Side-chain changes in a minibinder against an Imm32 family immunity protein

The target is an Imm32 family immunity protein from Actinomycetes.

Target sequence: MTGGGVVLKLLREDSTGEMELSGTRSELLILVRDLRIGQGEIDMAKISDPSPYGRSLSRIEIRKASGNLRISSSGDGESLEVEGGLESLALLADNIDGFALEADQDDHLHVDYFPEHDYLADGSESLVVCIEGDAPELS

Starting minibinder, the first baseline: MSINKKILLELIKAGDKEGILEIIKEMAKDYKENPALFTILHREIELIKEHLGKEGAKEILKEYLRLMGKLLKYNPEFVEYIKKNYINQ

The two are predicted to dock like this:
């Protein structure tokens, strides 16, 4: 049983394409696990007030494929799809893992394409990852 | 927020270096509450170079890295990409 229920939040502003994925360290580590496996469907928290974003998305879907990752919204607008090769999925997982271990609420991890990106494909939508909660865990 | 993105894009297309620098400073003050600032700048770097030239883009990106340096600590590959391709070219 992969992650589910009220865990991570995923907020989107459709007019700009801005997205934020946020949650506790342990919630982010559930995503890390599924990225490394290369398969998963993770339900997102239902957010009644998504401000300053326009809406919340319902889930993340992870799919193994080939090559660098394409992060995109599904056609119905309810899901964020993460698709690519296991090596690239593992690199994203490693970055989120390290972020979850060391960052605090003021830090942001940007998952934004630029030329020669190690694991993102051109055309991948932009995502910022944030920590909800307290200071980094010490043990 | 979306107002700052629209203004930044207009200033870039107009080649208004001083306006771009001023908007980047304002957006940096609100970074904690509006992390999408990076999304705009990451996607528009080549547009900045197109409208302001190599030296204008270099000046803008040096100031951006100066203002945002600590906030970019989890994106070191992006910082190196900017340095390699726009600052140390």
């Amino acid at each position: 049983m992969t992650g589910g229920g009220v865990v991570l939040k995923l907020l989107r502003e459709d007019s700009t394409g801005e997205m934020e994925l946020s949650g506790t360290r342990s919630e982010l580590l559930i995503l890390v696990r599924d990225l490394r496996i290369g398969q998963g469907e993770i339900d997102m928290a239902k957010i009644s007030d998504p401000s300053p974003y326009g809406r919340s998305l319902s889930r993340i879907e992870i799919r193994k494929a080939s090559g660098n990752l394409r992060i995109s919204s599904s056609g119905d607008g309810e899901s964020l799809e993460v698709e690519g090769g296991l090596e690239s999925l593992a690199l994203l997982a490693d970055n989120i893992d390290g972020f979850a271990l060391e960052a605090d609420q003021d830090d942001h991890l940007h998952v934004d394409y630029f030329p020669e990106h190690d694991y993102l494909a051109d055309g991948s939508e932009s995502l910022v990852v944030c920590i909800e909660g307290d200071a980094p865990e010490l043990s | 927020m979306s107002i700052n993105k629209k203004i930044l894009l207009e200033l870039i297309k107009a080649g208004d270096k001083e306006g771009i620098l001023e908007i980047i400073k304002e957006m940096a003050k609100d970074y904690k509450e509006n992390p999408a600032l990076f999304t705009i700048l990451h996607r528009e770097i080549e547009l900045i170079k197109e409208h302001l030239g190599k030296e204008g883009a270099k000046e803008i990106l040096k100031e951006y890295l100066r203002l945002m340096g600590k906030l970019l600590k989890y994106n070191p590959e992006f910082v190196e990409y900017i340095k390699k391709n726009y600052i140390n070219q």

All structures and changes in binding described here are predictions from a computational model, not measurements.

1. Problem: What happens when the binder takes H42V in helix 3 together with N75T in a loop? Solution: The pair is predicted to strengthen binding, and both changes enter the baseline. H42 lay against target H110 and D112 and hydrogen-bonded to D112, whereas V42 only grazes target D112, Y113 and F114. T75 loses the hydrogen bond from N75 to the backbone of target H110. Elsewhere, binder A36 leaves target E18, but binder F38 and T39 gain packing and a hydrogen bond, respectively, with target D112, and binder Y74 reaches target L109. These gains may outweigh the losses, though neither change can be credited alone.

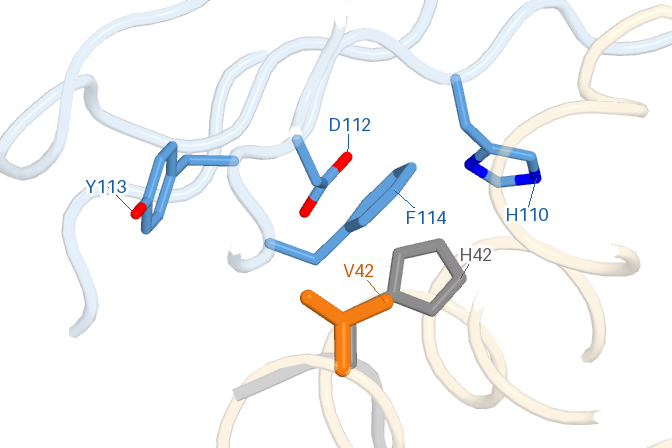
H42V beside target H110, D112, Y113 and F114, with the old side chain gray, the new one orange and target residues blue. In every panel, a dashed line is a polar contact in that particular model; the discussion ignores those that don't recur across predictions.

2. Problem: How does the binder fare with F38S, which puts a small polar side chain in helix 3? Solution: This variant ranks far lower than the baseline. The phenylalanine ring rests on target H110 and D112, and with serine the model finds no reliable placement for the binder. The ring probably supplies a broad packing surface that serine lacks.

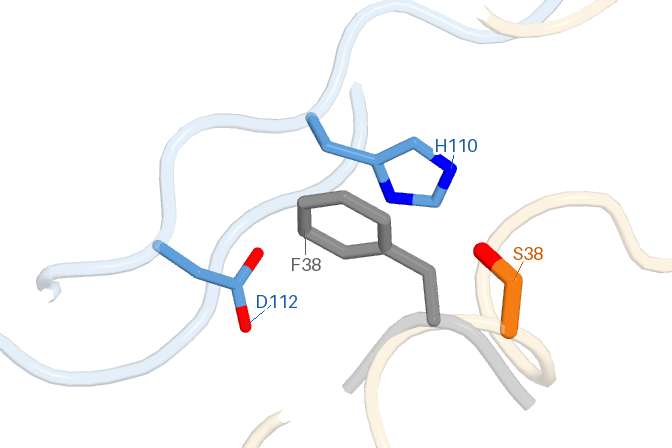
F38S near target H110 and D112, with the variant laid onto the baseline pose.

3. Problem: What follows from combining P35A and R43K, both in helix 3? Solution: Together they are predicted to weaken binding. Alanine keeps the proline's contact with target H108 but loses target V128. Lysine forms a salt bridge with target E18 in place of the arginine's hydrogen bonds to target S126 and the T16 backbone. Binder V42 gains packing on target F114, while binder T39 loses its hydrogen bond to target D112. Either change could be responsible for the cost.

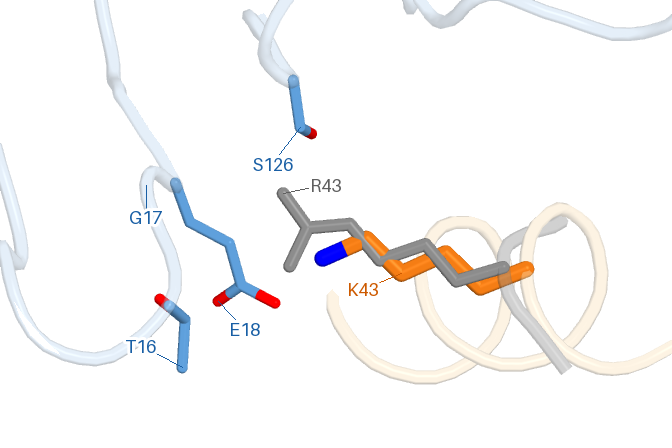
R43K with target T16, G17, E18 and S126.

4. Problem: Where does a variant carrying P35S in helix 3 and Y74H in a loop rank? Solution: It ranks much lower. In the baseline, P35 sits against target H108 and V128, and Y74 against target F99, A103, D107 and L109. The variant has no dependable binding arrangement. Both replacements offer less nonpolar surface to partly hydrophobic sites, which is a plausible cause, but their effects cannot be separated.

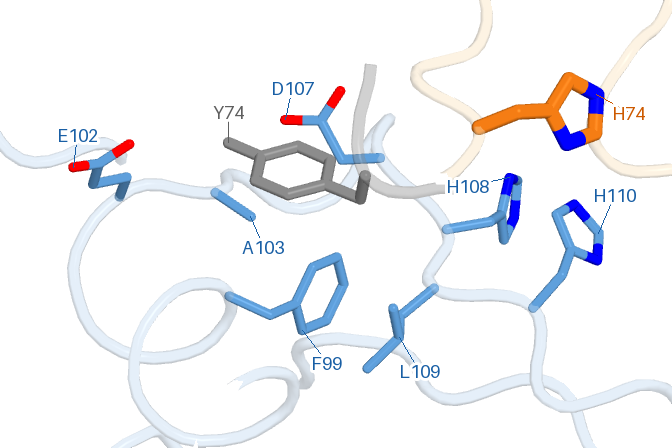
Y74H overlaid on the baseline pose, among target residues including F99, A103, D107 and L109.

5. Problem: What does R43Q, which removes a positive charge from helix 3, do by itself? Solution: It is predicted to be harmful. Arginine donates hydrogen bonds to target S126 and the backbone of T16, while glutamine holds no lasting contact with the target. Glutamine can also donate hydrogen bonds, so its shorter reach or missing charge may be the limitation.

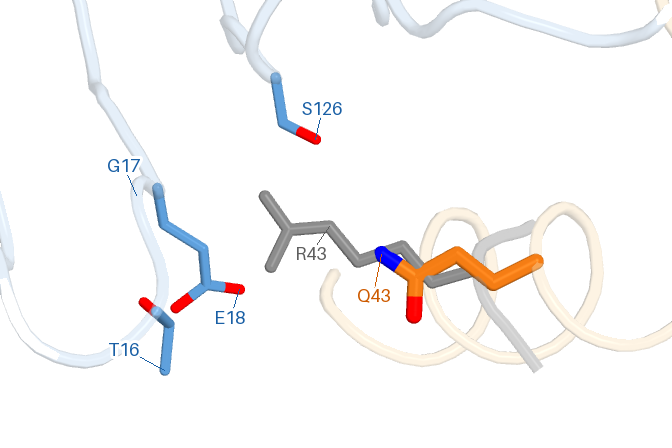
R43Q alongside target T16, G17, E18 and S126.

6. Problem: Alanine generally suits a helix, so what is the effect of F38A in helix 3? Solution: Predicted binding weakens sharply. Where the ring covered target H110 and D112, alanine just brushes H110. The binder also shifts, and its R43 loses the hydrogen bond to the target T16 backbone. This suggests that the bulk of F38 helps position the rest of the helix.

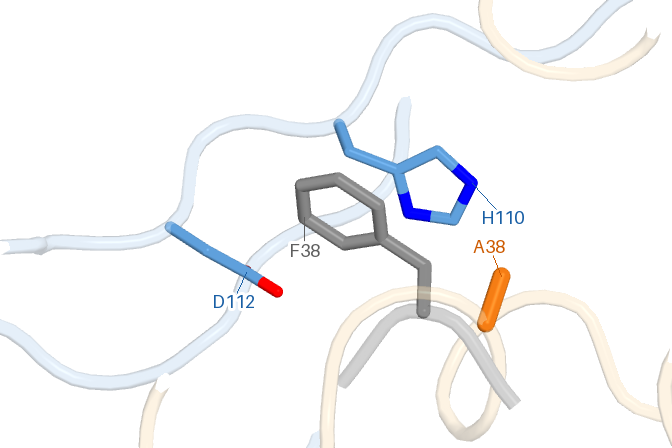
F38A next to target H110 and D112.

7. Problem: What comes of Y81F, which removes a hydroxyl group in helix 5? Solution: The change is predicted to be strongly deleterious. Y81 lies against target F114 and P115, and the phenylalanine variant cannot be placed with confidence. The contacts do not explain so large an effect, since the ring remains and no hydrogen bond is seen for the hydroxyl.

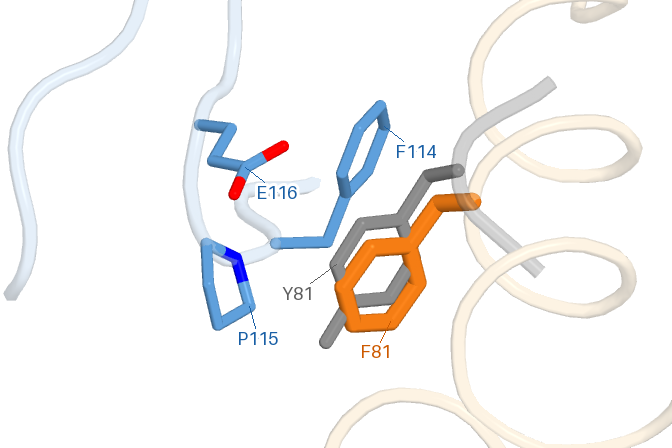
Y81F with target F114, P115 and E116.

8. Problem: How does F78L, an exchange of hydrophobic side chains in helix 5, compare with the baseline? Solution: It ranks lower. Leucine still meets target F114, as phenylalanine did, but other contacts rearrange. Binder A36, T39 and I40 gain packing on target Y53, D112 and E18, respectively. Meanwhile binder F38 leaves target D112, binder T39 leaves target E18, and binder K84 loses its salt bridge to target E116. An aromatic partner for F114 may seat the binder more favorably.

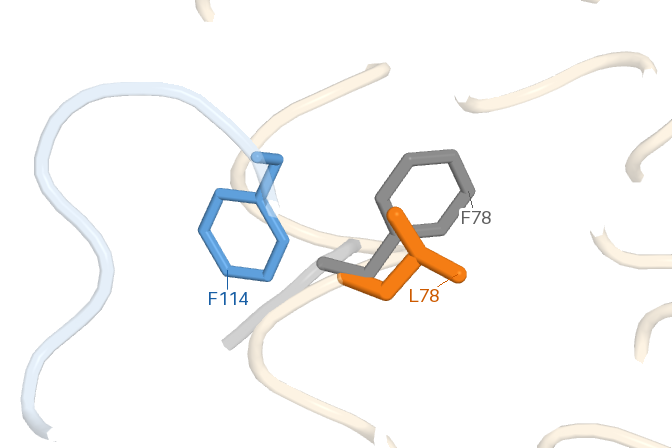
F78L beside target F114.

9. Problem: And what of the same exchange in helix 3, F38L? Solution: It is predicted to be very harmful. The baseline ring lies on target H110 and D112, whereas the leucine variant yields no trustworthy pose. Taken with serine and alanine, this suggests that the site needs a flat aromatic face and that hydrophobicity alone is insufficient.

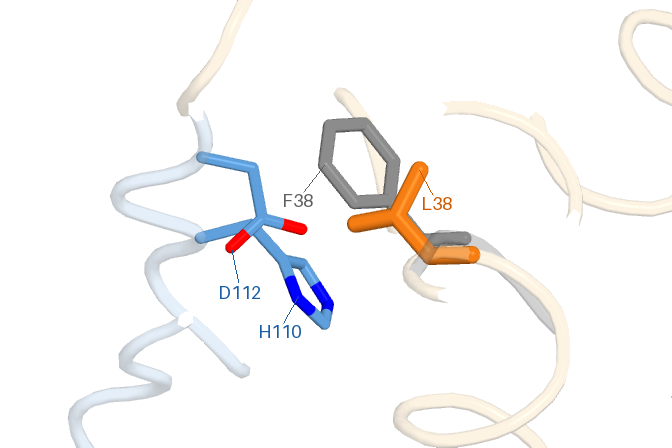
F38L with target H110 and D112.

10. Problem: What is the result of T39S, which trims a methyl group from helix 3? Solution: It is predicted to be about neutral, and the baseline keeps threonine. Serine preserves the hydrogen bond to target D112 but gives up packing against target E18, which gains a salt bridge with binder R43. The hydroxyl may be the important part of this side chain, or the new bridge may offset the lost packing.

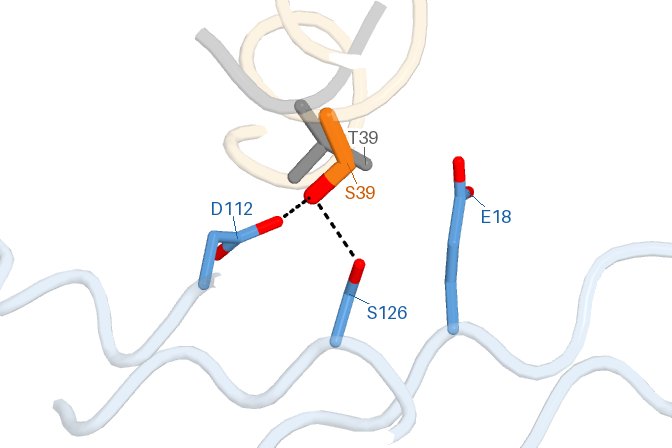
T39S among target E18, D112 and S126.

11. Problem: How do two larger side chains in helix 3, P35Y and T39Q, affect the design? Solution: They are predicted to weaken binding greatly. P35 fits against target H108 and V128, while T39 touches target E18 and hydrogen-bonds to D112. With both replaced, the binder's position becomes uncertain. Crowding where the helix runs close to the target is a reasonable guess, though it cannot be assigned to one position.

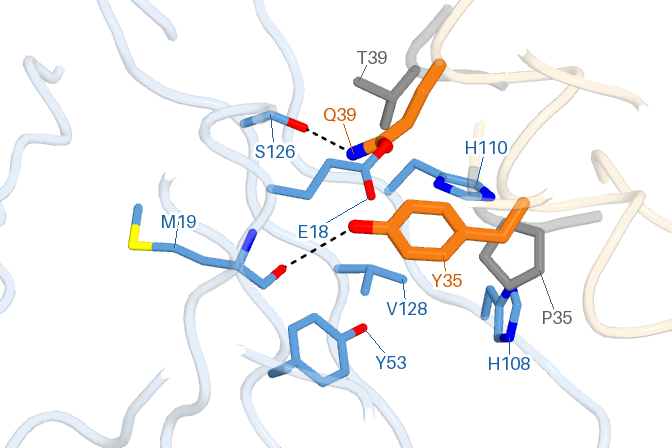
P35Y and T39Q with target residues including E18, H108, H110, S126 and V128.

12. Problem: Suppose F38S in helix 3 is joined by F78N in helix 5: what then? Solution: The variant falls far below the baseline. It removes the rings that meet target H110 and D112 at one site and target F114 at the other, and no convincing complex emerges. F38S alone already carries a large predicted cost, so this says little about asparagine at position 78.

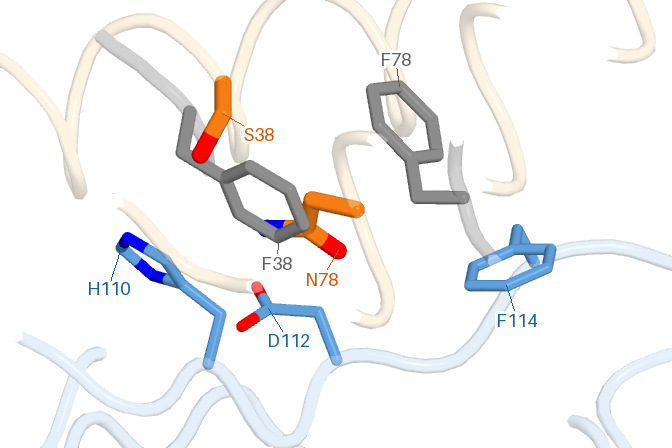
F38S and F78N laid onto the baseline pose, near target H110, D112 and F114.

13. Problem: What does the single loop change Y74L do? Solution: It is predicted to be highly deleterious. Tyrosine spans target F99, A103, D107 and L109, and with leucine the model cannot settle on a placement. Although much of this patch is nonpolar, a shorter, branched side chain probably cannot fill it as the tyrosine ring does.

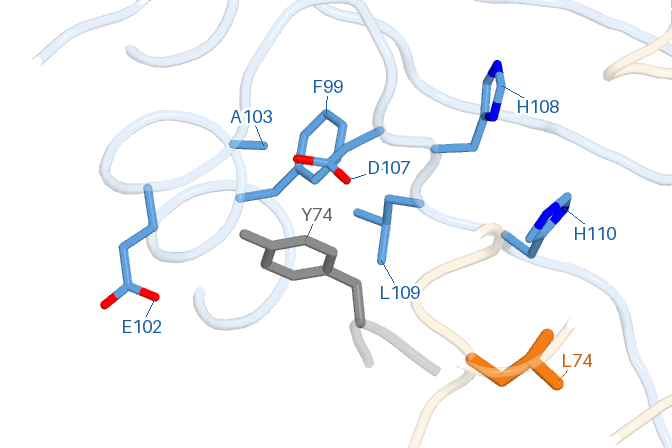
Y74L superimposed on the baseline pose, with target residues including F99, A103, D107 and L109.

14. Problem: How does the design respond to two changes of charge, Y74D in the loop and E77K in helix 5? Solution: It ranks far lower. Aspartate still touches target F99 and L109, but loses A103 and brings a negative charge close to target D107. K77 keeps the glutamate's contact with target F114 and adds D118. Repulsion and the missing ring would fit the other results at position 74, but the separate effect of E77K is unknown.

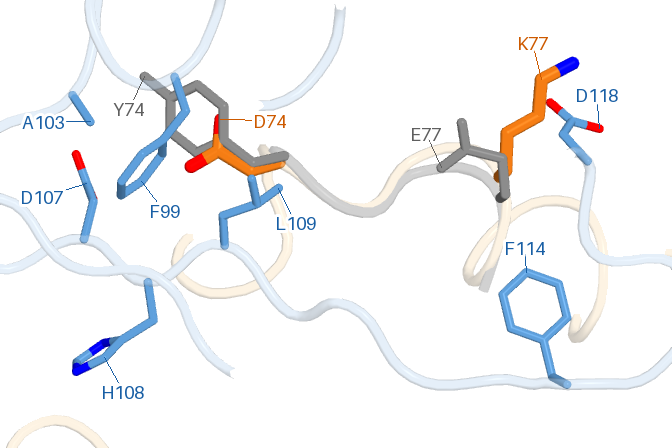
Y74D and E77K with target residues including F99, D107, L109, F114 and D118.

15. Problem: What happens with T75Q, which lengthens a polar side chain in the loop? Solution: It is predicted to strengthen binding greatly, and the variant becomes the baseline. Threonine scarcely reached target H110, whereas glutamine lies against it and hydrogen-bonds to the backbone of target H108. Binder P35 also gains contact with target H110, binder T39 bonds to target S126, and binder R43 trades S126 for a salt bridge with target E18. The extra length seems to bring the amide within reach of the target backbone.

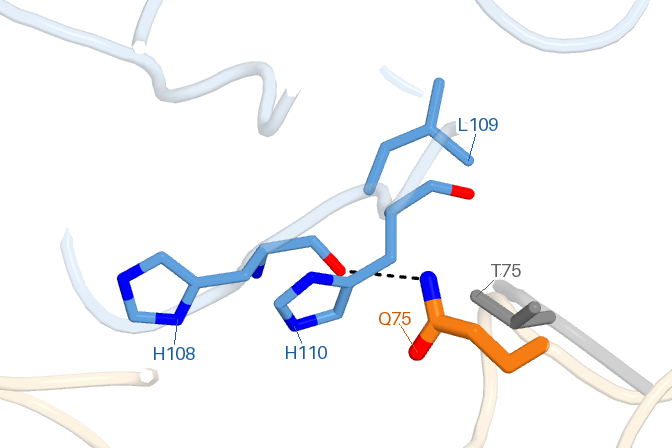
T75Q beside target H108, L109 and H110.

16. Problem: Against this baseline, where do R43I in helix 3 and Q75T in the loop leave the design? Solution: The pair is predicted to be very harmful. Isoleucine replaces neither the arginine's hydrogen bond to the target T16 backbone nor its salt bridge to E18. Threonine loses the bond to the target H108 backbone and only skims H110. Binder K5 and T39 also lose contact with target E18, and binder P35 with target H110. Undoing T75Q could explain much of the drop, leaving the share of R43I unclear.

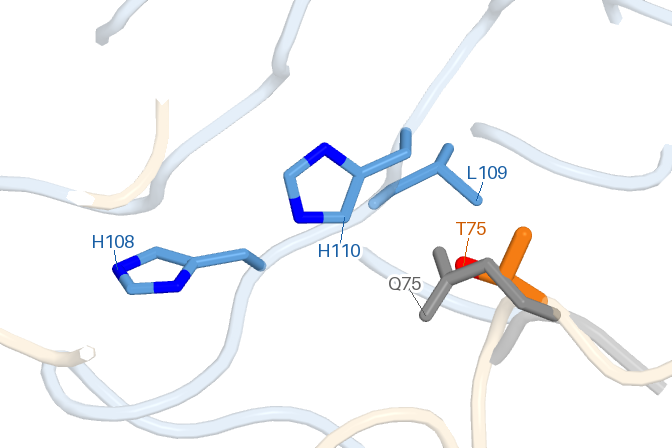
Q75T beside target H108, L109 and H110.

17. Problem: With Q75 in place, how does F38S in helix 3 fare? Solution: It again ranks far lower. This time the binder can be placed, and serine makes only a glancing contact with target H110, where the ring covered H110 and D112. Binder Y31 and V42 gain packing on target H110 and F114, respectively, but binder P35 leaves H110 and binder T39 loses its hydrogen bonds to target D112 and S126. The ring appears to support its neighbors even when Q75 is present.

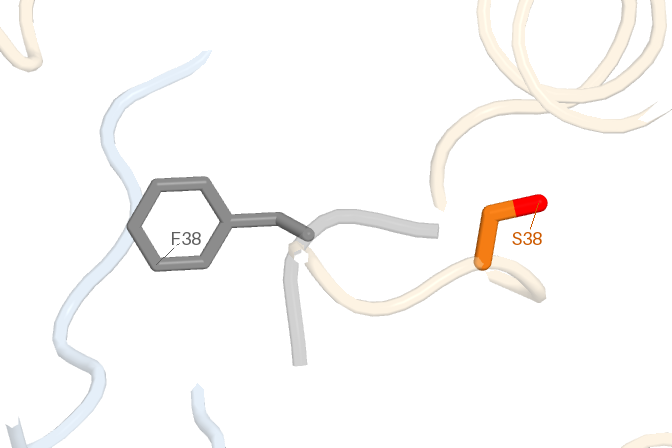
F38S, with the baseline binder laid onto the variant's pose and no target residues drawn.

The highest-ranked design is variant 15, which differs from the start by H42V and N75Q. It ranks far above the start, and its interface is predicted with confidence.

Final sequence: MSINKKILLELIKAGDKEGILEIIKEMAKDYKENPALFTILVREIELIKEHLGKEGAKEILKEYLRLMGKLLKYQPEFVEYIKKNYINQ

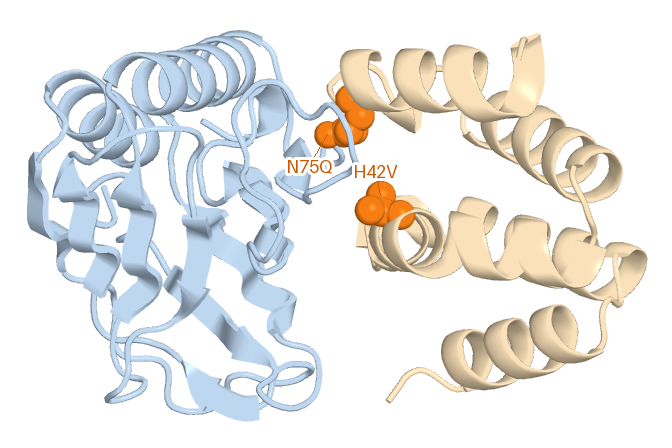
The whole final complex, with the target pale blue, the binder pale orange and the side chains that differ from the start as orange spheres.

For this target, the predictions favor aromatic side chains on three patches: binder F38 on target H110 and D112, binder Y74 on target F99, A103, D107 and L109, and binder F78 and Y81 around target F114 and P115. Leucine is a poorer choice at 38, 74 and 78, and even phenylalanine ranks far below tyrosine at 81.

Around these rings, the predictions favor polar side chains of suitable reach: glutamine at 75 for the target H108 backbone, arginine at 43 for target T16 and E18, and a small hydroxyl-bearing residue at 39 for target D112. Proline at 35 and valine at 42 are also favored, though only on the evidence of paired changes. The computed results argue against shrinking the aromatic residues, replacing R43, enlarging positions 35 and 39 together and, more tentatively, placing a negative charge beside target D107.